# Fitting a minibinder to a ferritin-like domain

A tryptophan, with its broad aromatic ring, marks a helical patch on our target, a ferritin-like domain-containing protein from the Bacteroidota/Chlorobiota group. The binder has 76 residues, forming three helices and a tail. All structures and outcomes here are computed predictions, untested by experiment.

Target: MTNEIICNRLNEILALEISGALMYLHYSYYIYGHARIPIVGWLRSQSSEGMTHATEVGDKIISFGGDPVTAGSNKFNPSFESLDDMLRQTLRLEKEAFDAYAKLLGEVESENLVLRVFLENKIAEESEHIEEIEKMLRPDVVH

Starting binder: SWYEDELETTVAYYAAADAAAEDPESEDGKKTRAILEQASAILASVEENGIDEKELKARFLRFLKRLSKDDSVVPQ

In silico complex, binder last:
Amino acid sequence: MTNEIICNRLNEILALEISGALMYLHYSYYIYGHARIPIVGWLRSQSSEGMTHATEVGDKIISFGGDPVTAGSNKFNPSFESLDDMLRQTLRLEKEAFDAYAKLLGEVESENLVLRVFLENKIAEESEHIEEIEKMLRPDVVH
Amino acid sequence: SWYEDELETTVAYYAAADAAAEDPESEDGKKTRAILEQASAILASVEENGIDEKELKARFLRFLKRLSKDDSVVPQ
């Protein structure tokens, strides 16, 4: 892969990460009610983590001589009906990011060790995050 | 860890709300105390039993899920 192709693919991922970070922040504004404090706190921590991921991808784009995008993709619904609905929307975007990292890893030549390690680490991080959201979405089962 | 810090913030907030409650036996007063007790119990388990970060995260997320099922948390 040329550096131009790598940077185009990383920019698609960067746009997803920015969208995810903005999605969590946006949802945090609309948590109402007596119990909102820890829910807002968690959402804003997820937004901050998404921006950390965006920073890492953006820096990688620079290292390959590309120009990072300045805007996210419009891939989230700005409204939600419940925490579960919100989590289903976040799960969709997290899986999309995972798939983008995995697709790029499958195309990167074995000699590009630095990029492959970066992508493998990101895939592992996204997998853990997806597992956490999926566990929150499962009904409580005693057994 | 972030989860421990967030639990401390939650305890501080709801402890202040509990202390300022005009009627602690009202529905809002009871909800405040229940949230305070749940958050305090998780935090105490960290301090007393030294639960690891994965278990702390799991307990915190279960706590959030429980809170979201109450009718006091309403998205738009």

Each step mutates the incumbent, the best design so far. Mutations are always in the binder, and the residues they touch are always the target's.

## Step 1: E6Q, T10D, L67I

Q: In helix 1, E6 grazes I37, P38 and G41, and T10 rests on P38. In helix 3, L67 meets A35 and P38. What do the three mutations do?

A: The design ranks far worse, with no reliable placement on the target. A charged aspartate beside nonpolar P38 is a plausible cause, though it is not tested alone.

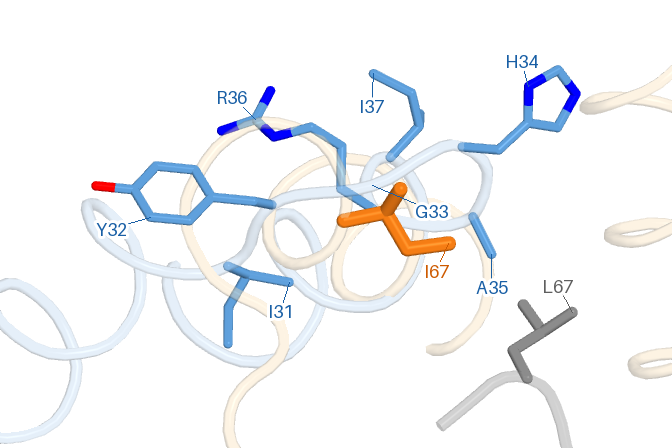
L67I, overlaid on the earlier pose near target H34, A35 and I37, with the old side chain gray, the new orange and the target blue. The close-ups each come from a single predicted structure, whose polar contacts are dashed; the discussion ignores those that don't recur across predictions.

## Step 2: E6P, S72Y

Q: E6 lies at the interface's edge, while the tail's S72 touches G33 and H34 and hydrogen-bonds to G33, backbone to backbone. How do proline and tyrosine fare?

A: The predicted effect is negative. P6 touches G41, but Y72 loses the backbone bond. Binder W2 shifts away from G41 and W42, and binder K57 loses its salt bridge to E132. Proline may distort helix 1, or the loosened tail may be responsible.

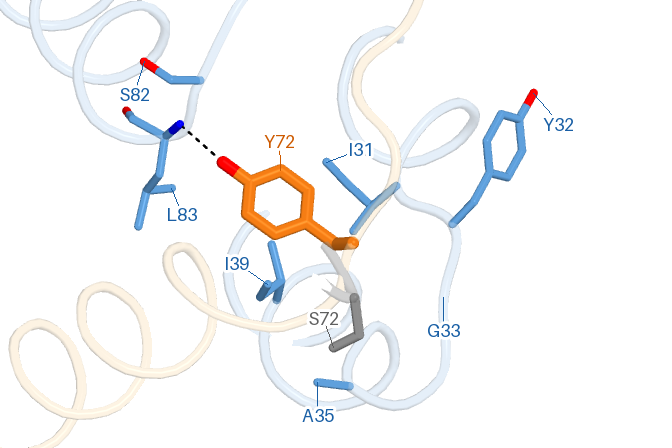
S72Y near target Y32 and G33.

## Step 3: Y13E, Y14R, L64Q

Q: Both helix 1 tyrosines cover I37, and Y14 also touches P38 and bonds to H34's backbone. L64, in helix 3, sits against P38, I39 and W42. What follows from these polar replacements?

A: The variant ranks far worse and has no dependable pose. Stripping the cover from a hydrophobic patch probably explains it.

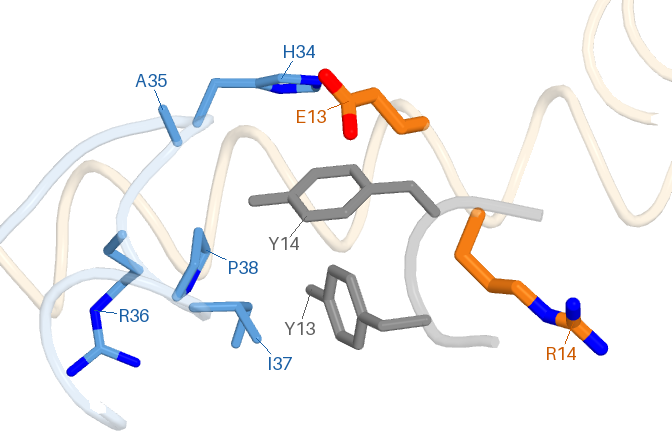
Y13E and Y14R, overlaid on the earlier pose near target H34, I37 and P38.

## Step 4: K31G, S72D, P75S

Q: K31 in helix 2 leans on H34, S72 pairs with G33, and P75 lies along F80, E81 and S82. Do these contacts matter?

A: The ranking is essentially unchanged, and the incumbent stays. G31 and D72 only skim the target, and S75 keeps just F80, so the lost contacts seem peripheral.

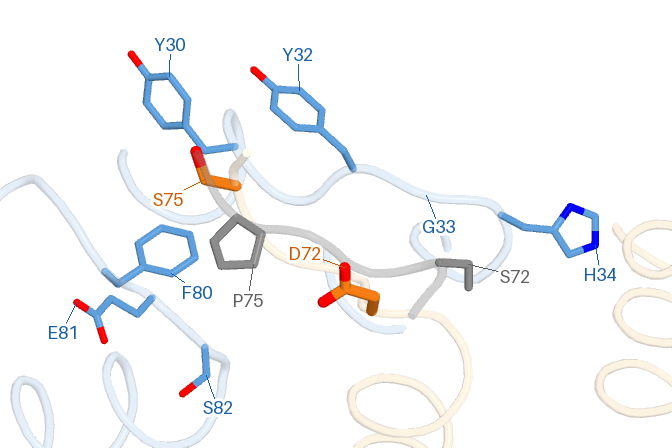
P75S and S72D near target Y32, G33 and F80.

## Step 5: L64V, K65Q

Q: L64 reaches P38, I39 and W42. Its neighbour K65 forms a salt bridge with D84 and bonds to M136's backbone. What happens with valine and glutamine?

A: This ranks worse. V64 falls short of W42. Q65 bonds to the backbones of M136 and R138, while binder K69 takes over the bridge to D84. With that bridge replaced, the gap beside W42 is the likelier cost.

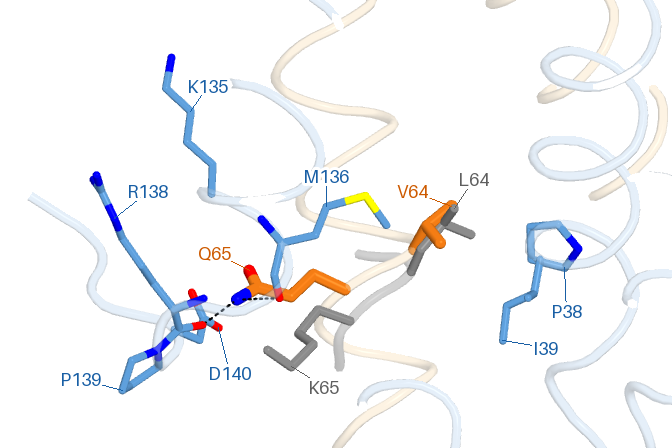
L64V and K65Q near target P38, I39, M136 and R138.

## Step 6: T32I, L67I, D71M

Q: T32 in helix 2 hydrogen-bonds to H34, L67 touches A35 and P38, and D71 at the tail's base has no lasting contact. What is the result?

A: The predicted effect is positive, and all three mutations enter the new incumbent. M71 nestles among I31, I39, S82, L83 and M86. I67 adds I39, and I32 rests on H34, which now bonds to binder D28. Binder P75 leaves F80 and E81. Methionine filling a largely nonpolar pocket is an appealing explanation, but the credit is shared.

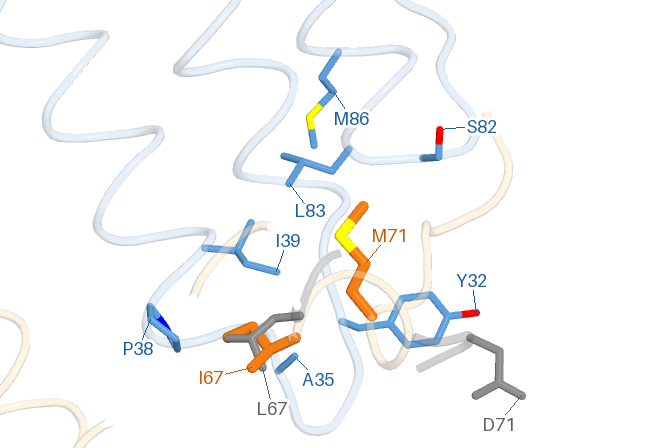
D71M and L67I near target I39, L83 and M86, with the old binder overlaid on the new pose.

## Step 7: D70I, S72V

Q: D70, ending helix 3, brushes G33, H34 and A35. S72 now pairs with Y32's backbone. How do branched side chains do here?

A: They rank about level, and neither is kept. I70 gains A35, while binder V73 loses E81. V72 preserves the pairing, which needs only main-chain atoms.

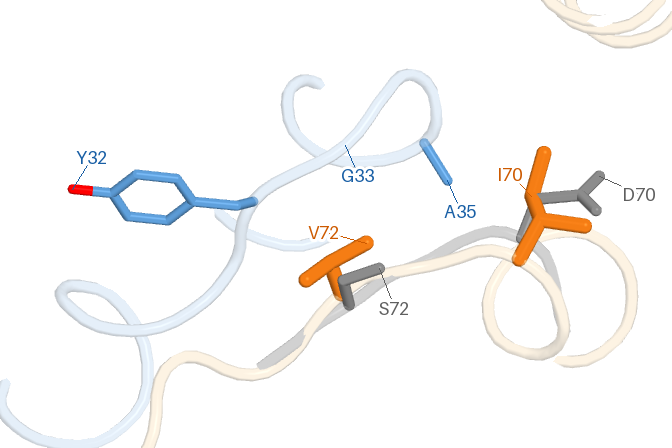
S72V and D70I near target Y32, G33 and A35.

## Step 8: F60W, R66E, S72G

Q: In helix 3, F60 lies against W42 and R66 has no regular partner. S72 touches and pairs with Y32. What changes?

A: The predicted effect is neutral, so the incumbent stands. W60 touches P38 instead of W42, perhaps an even trade. E66 stays clear of the target, and G72 keeps the backbone bond without a side chain.

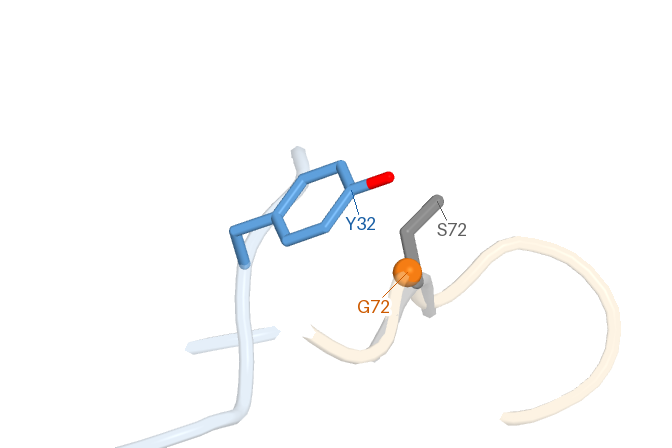
S72G beside target Y32.

## Step 9: K57R, M71W, V74W

Q: K57 in helix 3 now only grazes E132, M71 occupies its pocket, and V74 pairs with Y30's backbone while touching Y30 and Y32. What does extra bulk do?

A: It ranks far worse. R57 reaches E132, but W71 gains A35 while losing S82, L83 and M86, and W74 loses its backbone bond. The rigid rings may keep the tail from seating.

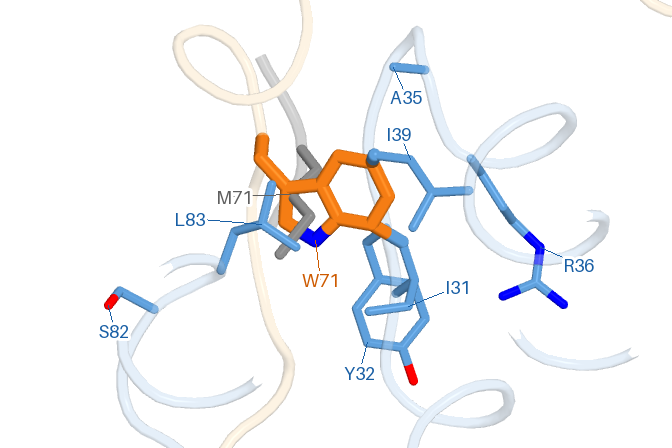
M71W near target I31, A35, I39 and L83.

## Step 10: T10D, D70F, V73L

Q: T10 touches P38, D70 skims G33 through A35, and the tail's V73 meets F80 and E81. Where does this combination rank?

A: Far worse than the incumbent, with no trustworthy pose. T10D recurs from step 1, which raises suspicion of it without clearing the others.

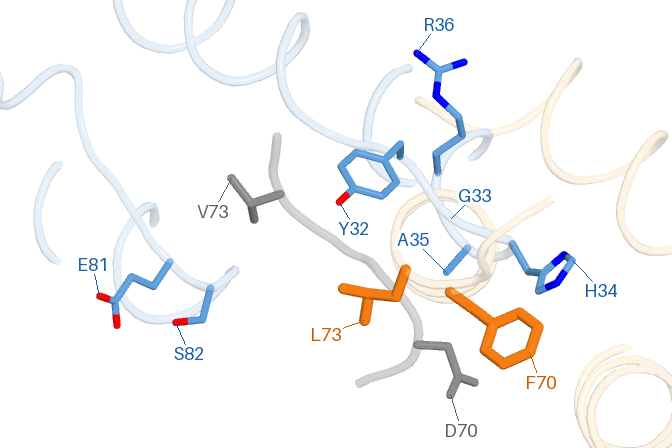
V73L and D70F, overlaid on the earlier pose near target H34, A35 and E81.

## Step 11: L64K, I67G

Q: L64 covers P38, I39 and W42, and I67 covers A35, P38 and I39. What comes of lysine and glycine?

A: The predicted effect is strongly negative, and the binder's position becomes uncertain. Lysine would bury a charge, while glycine removes packing and tends to weaken helices.

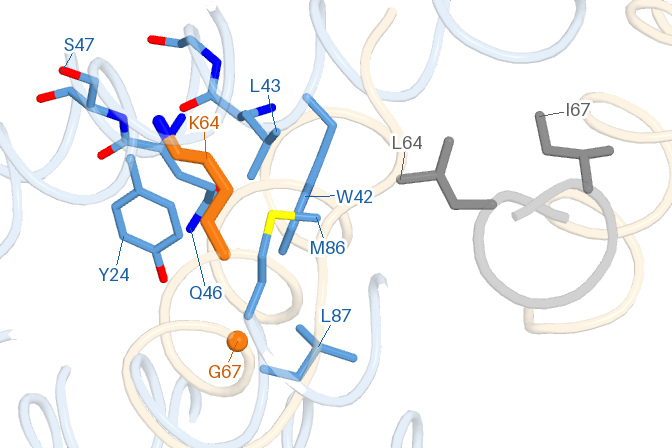
L64K and I67G, overlaid on the earlier pose near target W42, L43 and M86.

## Step 12: T10I, D70F

Q: T10 sits on P38, and D70 has only fleeting contact around H34. How does a hydrophobic pair fare?

A: It ranks better and becomes the incumbent. I10 stays on P38 and F70 gains a backbone bond to H34, though binder I67 loses I39. Isoleucine plausibly suits the proline ring better than threonine does. The new bond does not involve F70's ring, and either mutation could supply the gain.

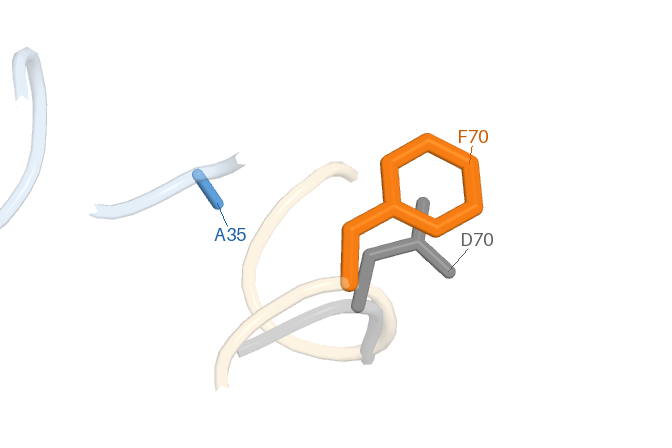
D70F beside target A35.

## Step 13: I67W, S68A, F70R

Q: Late in helix 3, I67 touches A35 and P38, S68 touches L83, and F70 bonds to H34. What is the effect of changing all three?

A: The design ranks far worse, without a credible pose. Tryptophan may be too large for position 67, but no contacts are available to confirm this.

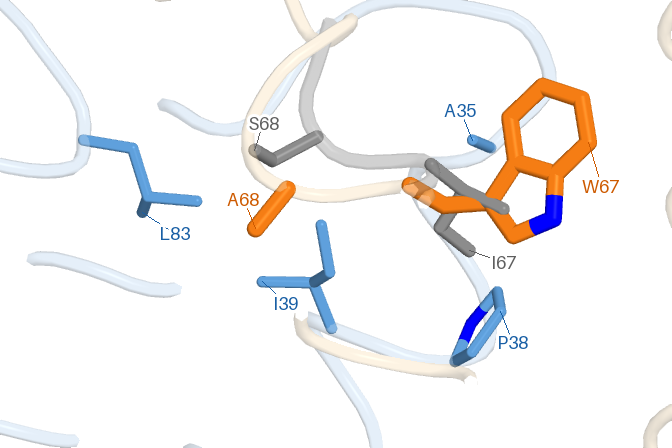
I67W and S68A near target A35, P38, I39 and L83.

## Step 14: E6Q, I10D

Q: E6 brushes I37 and G41, and I10 rests on P38. What do glutamine and aspartate do?

A: The predicted effect is sharply negative, and no reliable pose emerges. E6Q is a mild change at the rim, so D10 is again the likelier cause.

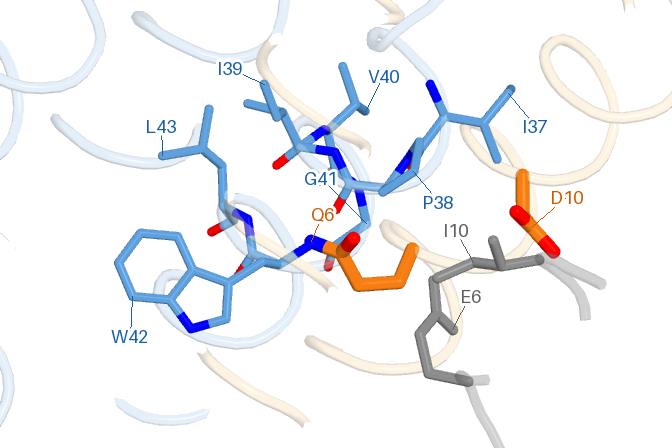
I10D and E6Q, overlaid on the earlier pose near target I37, P38 and G41.

## Step 15: Y3R, K65F

Q: Y3 in helix 1 grazes W42, while K65 engages D84 and M136's backbone. What if charge and ring trade places?

A: The variant ranks far worse and cannot be placed with confidence. Phenylalanine can make neither of lysine's polar bonds, although Y3R may also contribute.

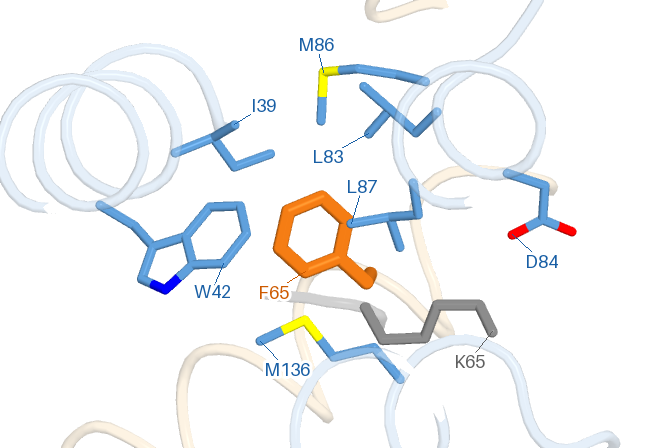
K65F near target D84, M136 and W42.

## Step 16: E6L, L61M, M71I

Q: E6 skims I37 and G41, L61 in helix 3 touches W42 and M136, and M71 meets I31, I39, S82 and L83. How do these nonpolar replacements rank?

A: They rank far worse, despite modest contact changes. L6 touches G41, which binder W2 loses, M61 keeps both partners, and I71 trades S82 for A35. The pocket may prefer an unbranched chain, but the contacts hardly explain so large a drop.

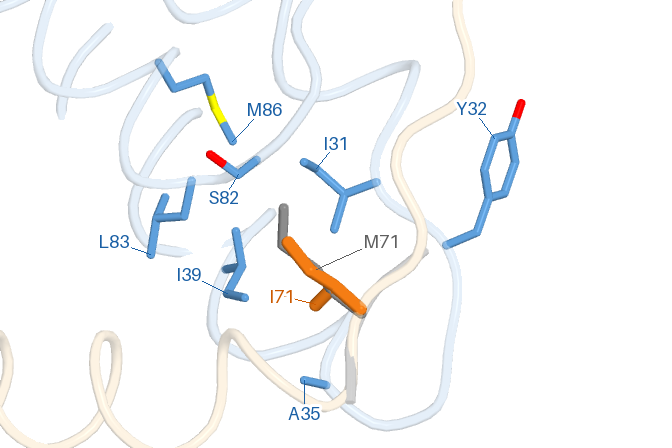
M71I near target I31, A35, I39 and S82.

## Step 17: I10D, S72V

Q: I10 covers P38, and S72 pairs with Y32. What does this combination do?

A: Its predicted effect is strongly negative. V72 keeps the backbone bond, whereas D10 loses steady contact with the target. Since S72V was tolerated in step 7, this is the clearest evidence against aspartate beside P38.

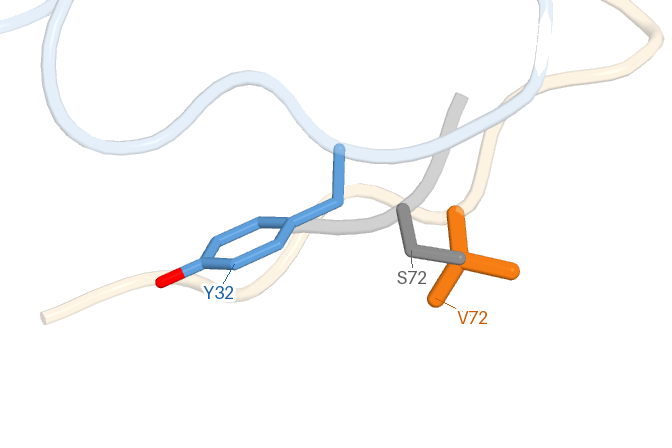
S72V next to target Y32.

## Step 18: K31Y, S72I, V74E

Q: K31 touches H34, while S72 and V74 pair with the backbones of Y32 and Y30. What follows from changing their side chains?

A: The design ranks worse. Y31 still touches H34, both pairings survive, and I72 adds G33. E74 bonds to Y32 but stops packing against Y30, and binder F70 loses its bond to H34. The uncovered Y30 ring may be part of the cost.

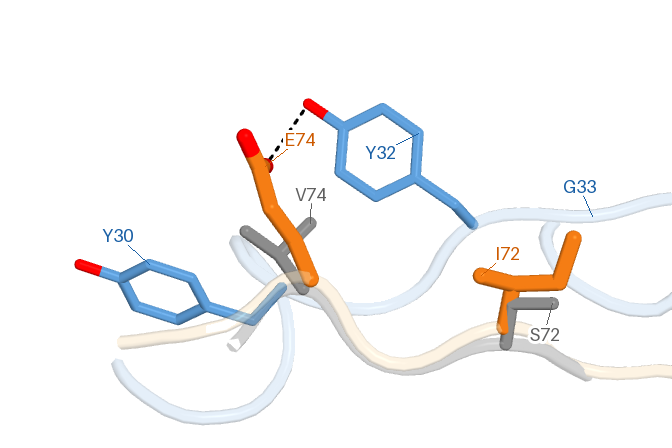
S72I and V74E near target Y30, Y32 and G33.

## Step 19: S72V, V74K

Q: S72 lies against Y32, and V74 against Y30 and Y32. How do valine and lysine compare?

A: They rank about the same, so the incumbent remains. Both backbone pairings hold, and K74 touches both tyrosines and bonds to Y32. Binder F70 again loses its bond to H34, suggesting that this alone does not explain step 18. Lysine's long carbon chain may stand in for valine.

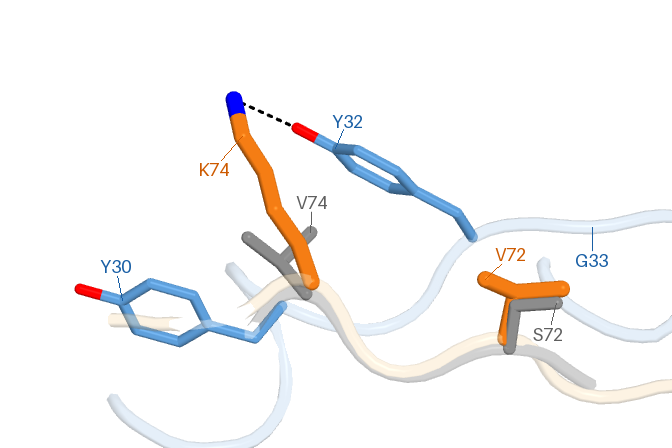
S72V and V74K near target Y30, Y32 and G33.

## The resulting design

The overall best comes from step 12 and carries T10I, T32I, L67I, D70F and D71M. It ranks far better than the start, and its interface is predicted with confidence.

Final binder: SWYEDELETIVAYYAAADAAAEDPESEDGKKIRAILEQASAILASVEENGIDEKELKARFLRFLKRISKFMSVVPQ

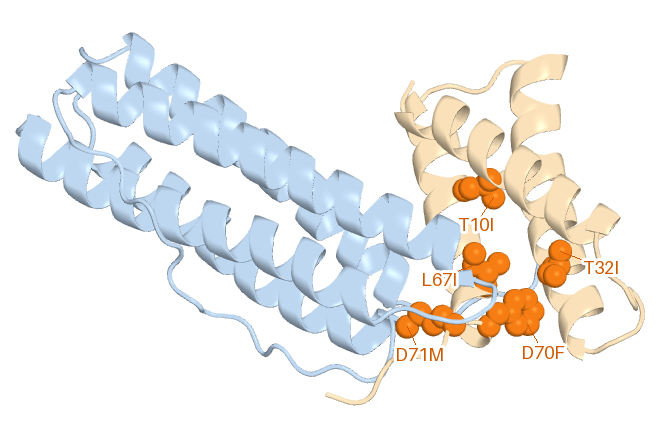
The final complex, with the target pale blue, the binder pale orange and side chains that differ from the start as orange spheres.

## What this target wants from a binder

The predictions favor nonpolar cover over the target's A35, I37, P38, I39 and W42. The binder supplies this with isoleucine at 10 and 67, leucine at 61 and 64, and aromatics at 2, 13, 14, 60 and 63. Flexible methionine at 71 suits the pocket lined by target I31, I39 and L83.

Around the rim, the favored design keeps K65 for target D84 and M136, and surrounds target H34 with Y14, D28, I32 and the backbone of F70. The tail pairs with target Y32 and Y30 through its backbone. Position 72 accepts several small side chains, while 74 seems to need one that covers Y30 and preserves the pairing.

Above all, the predictions argue against aspartate at binder position 10. They also disfavor polar or shorter residues at 64, glycine or tryptophan at 67, tryptophan or isoleucine at 71, and phenylalanine at 65, though each is seen only alongside other mutations.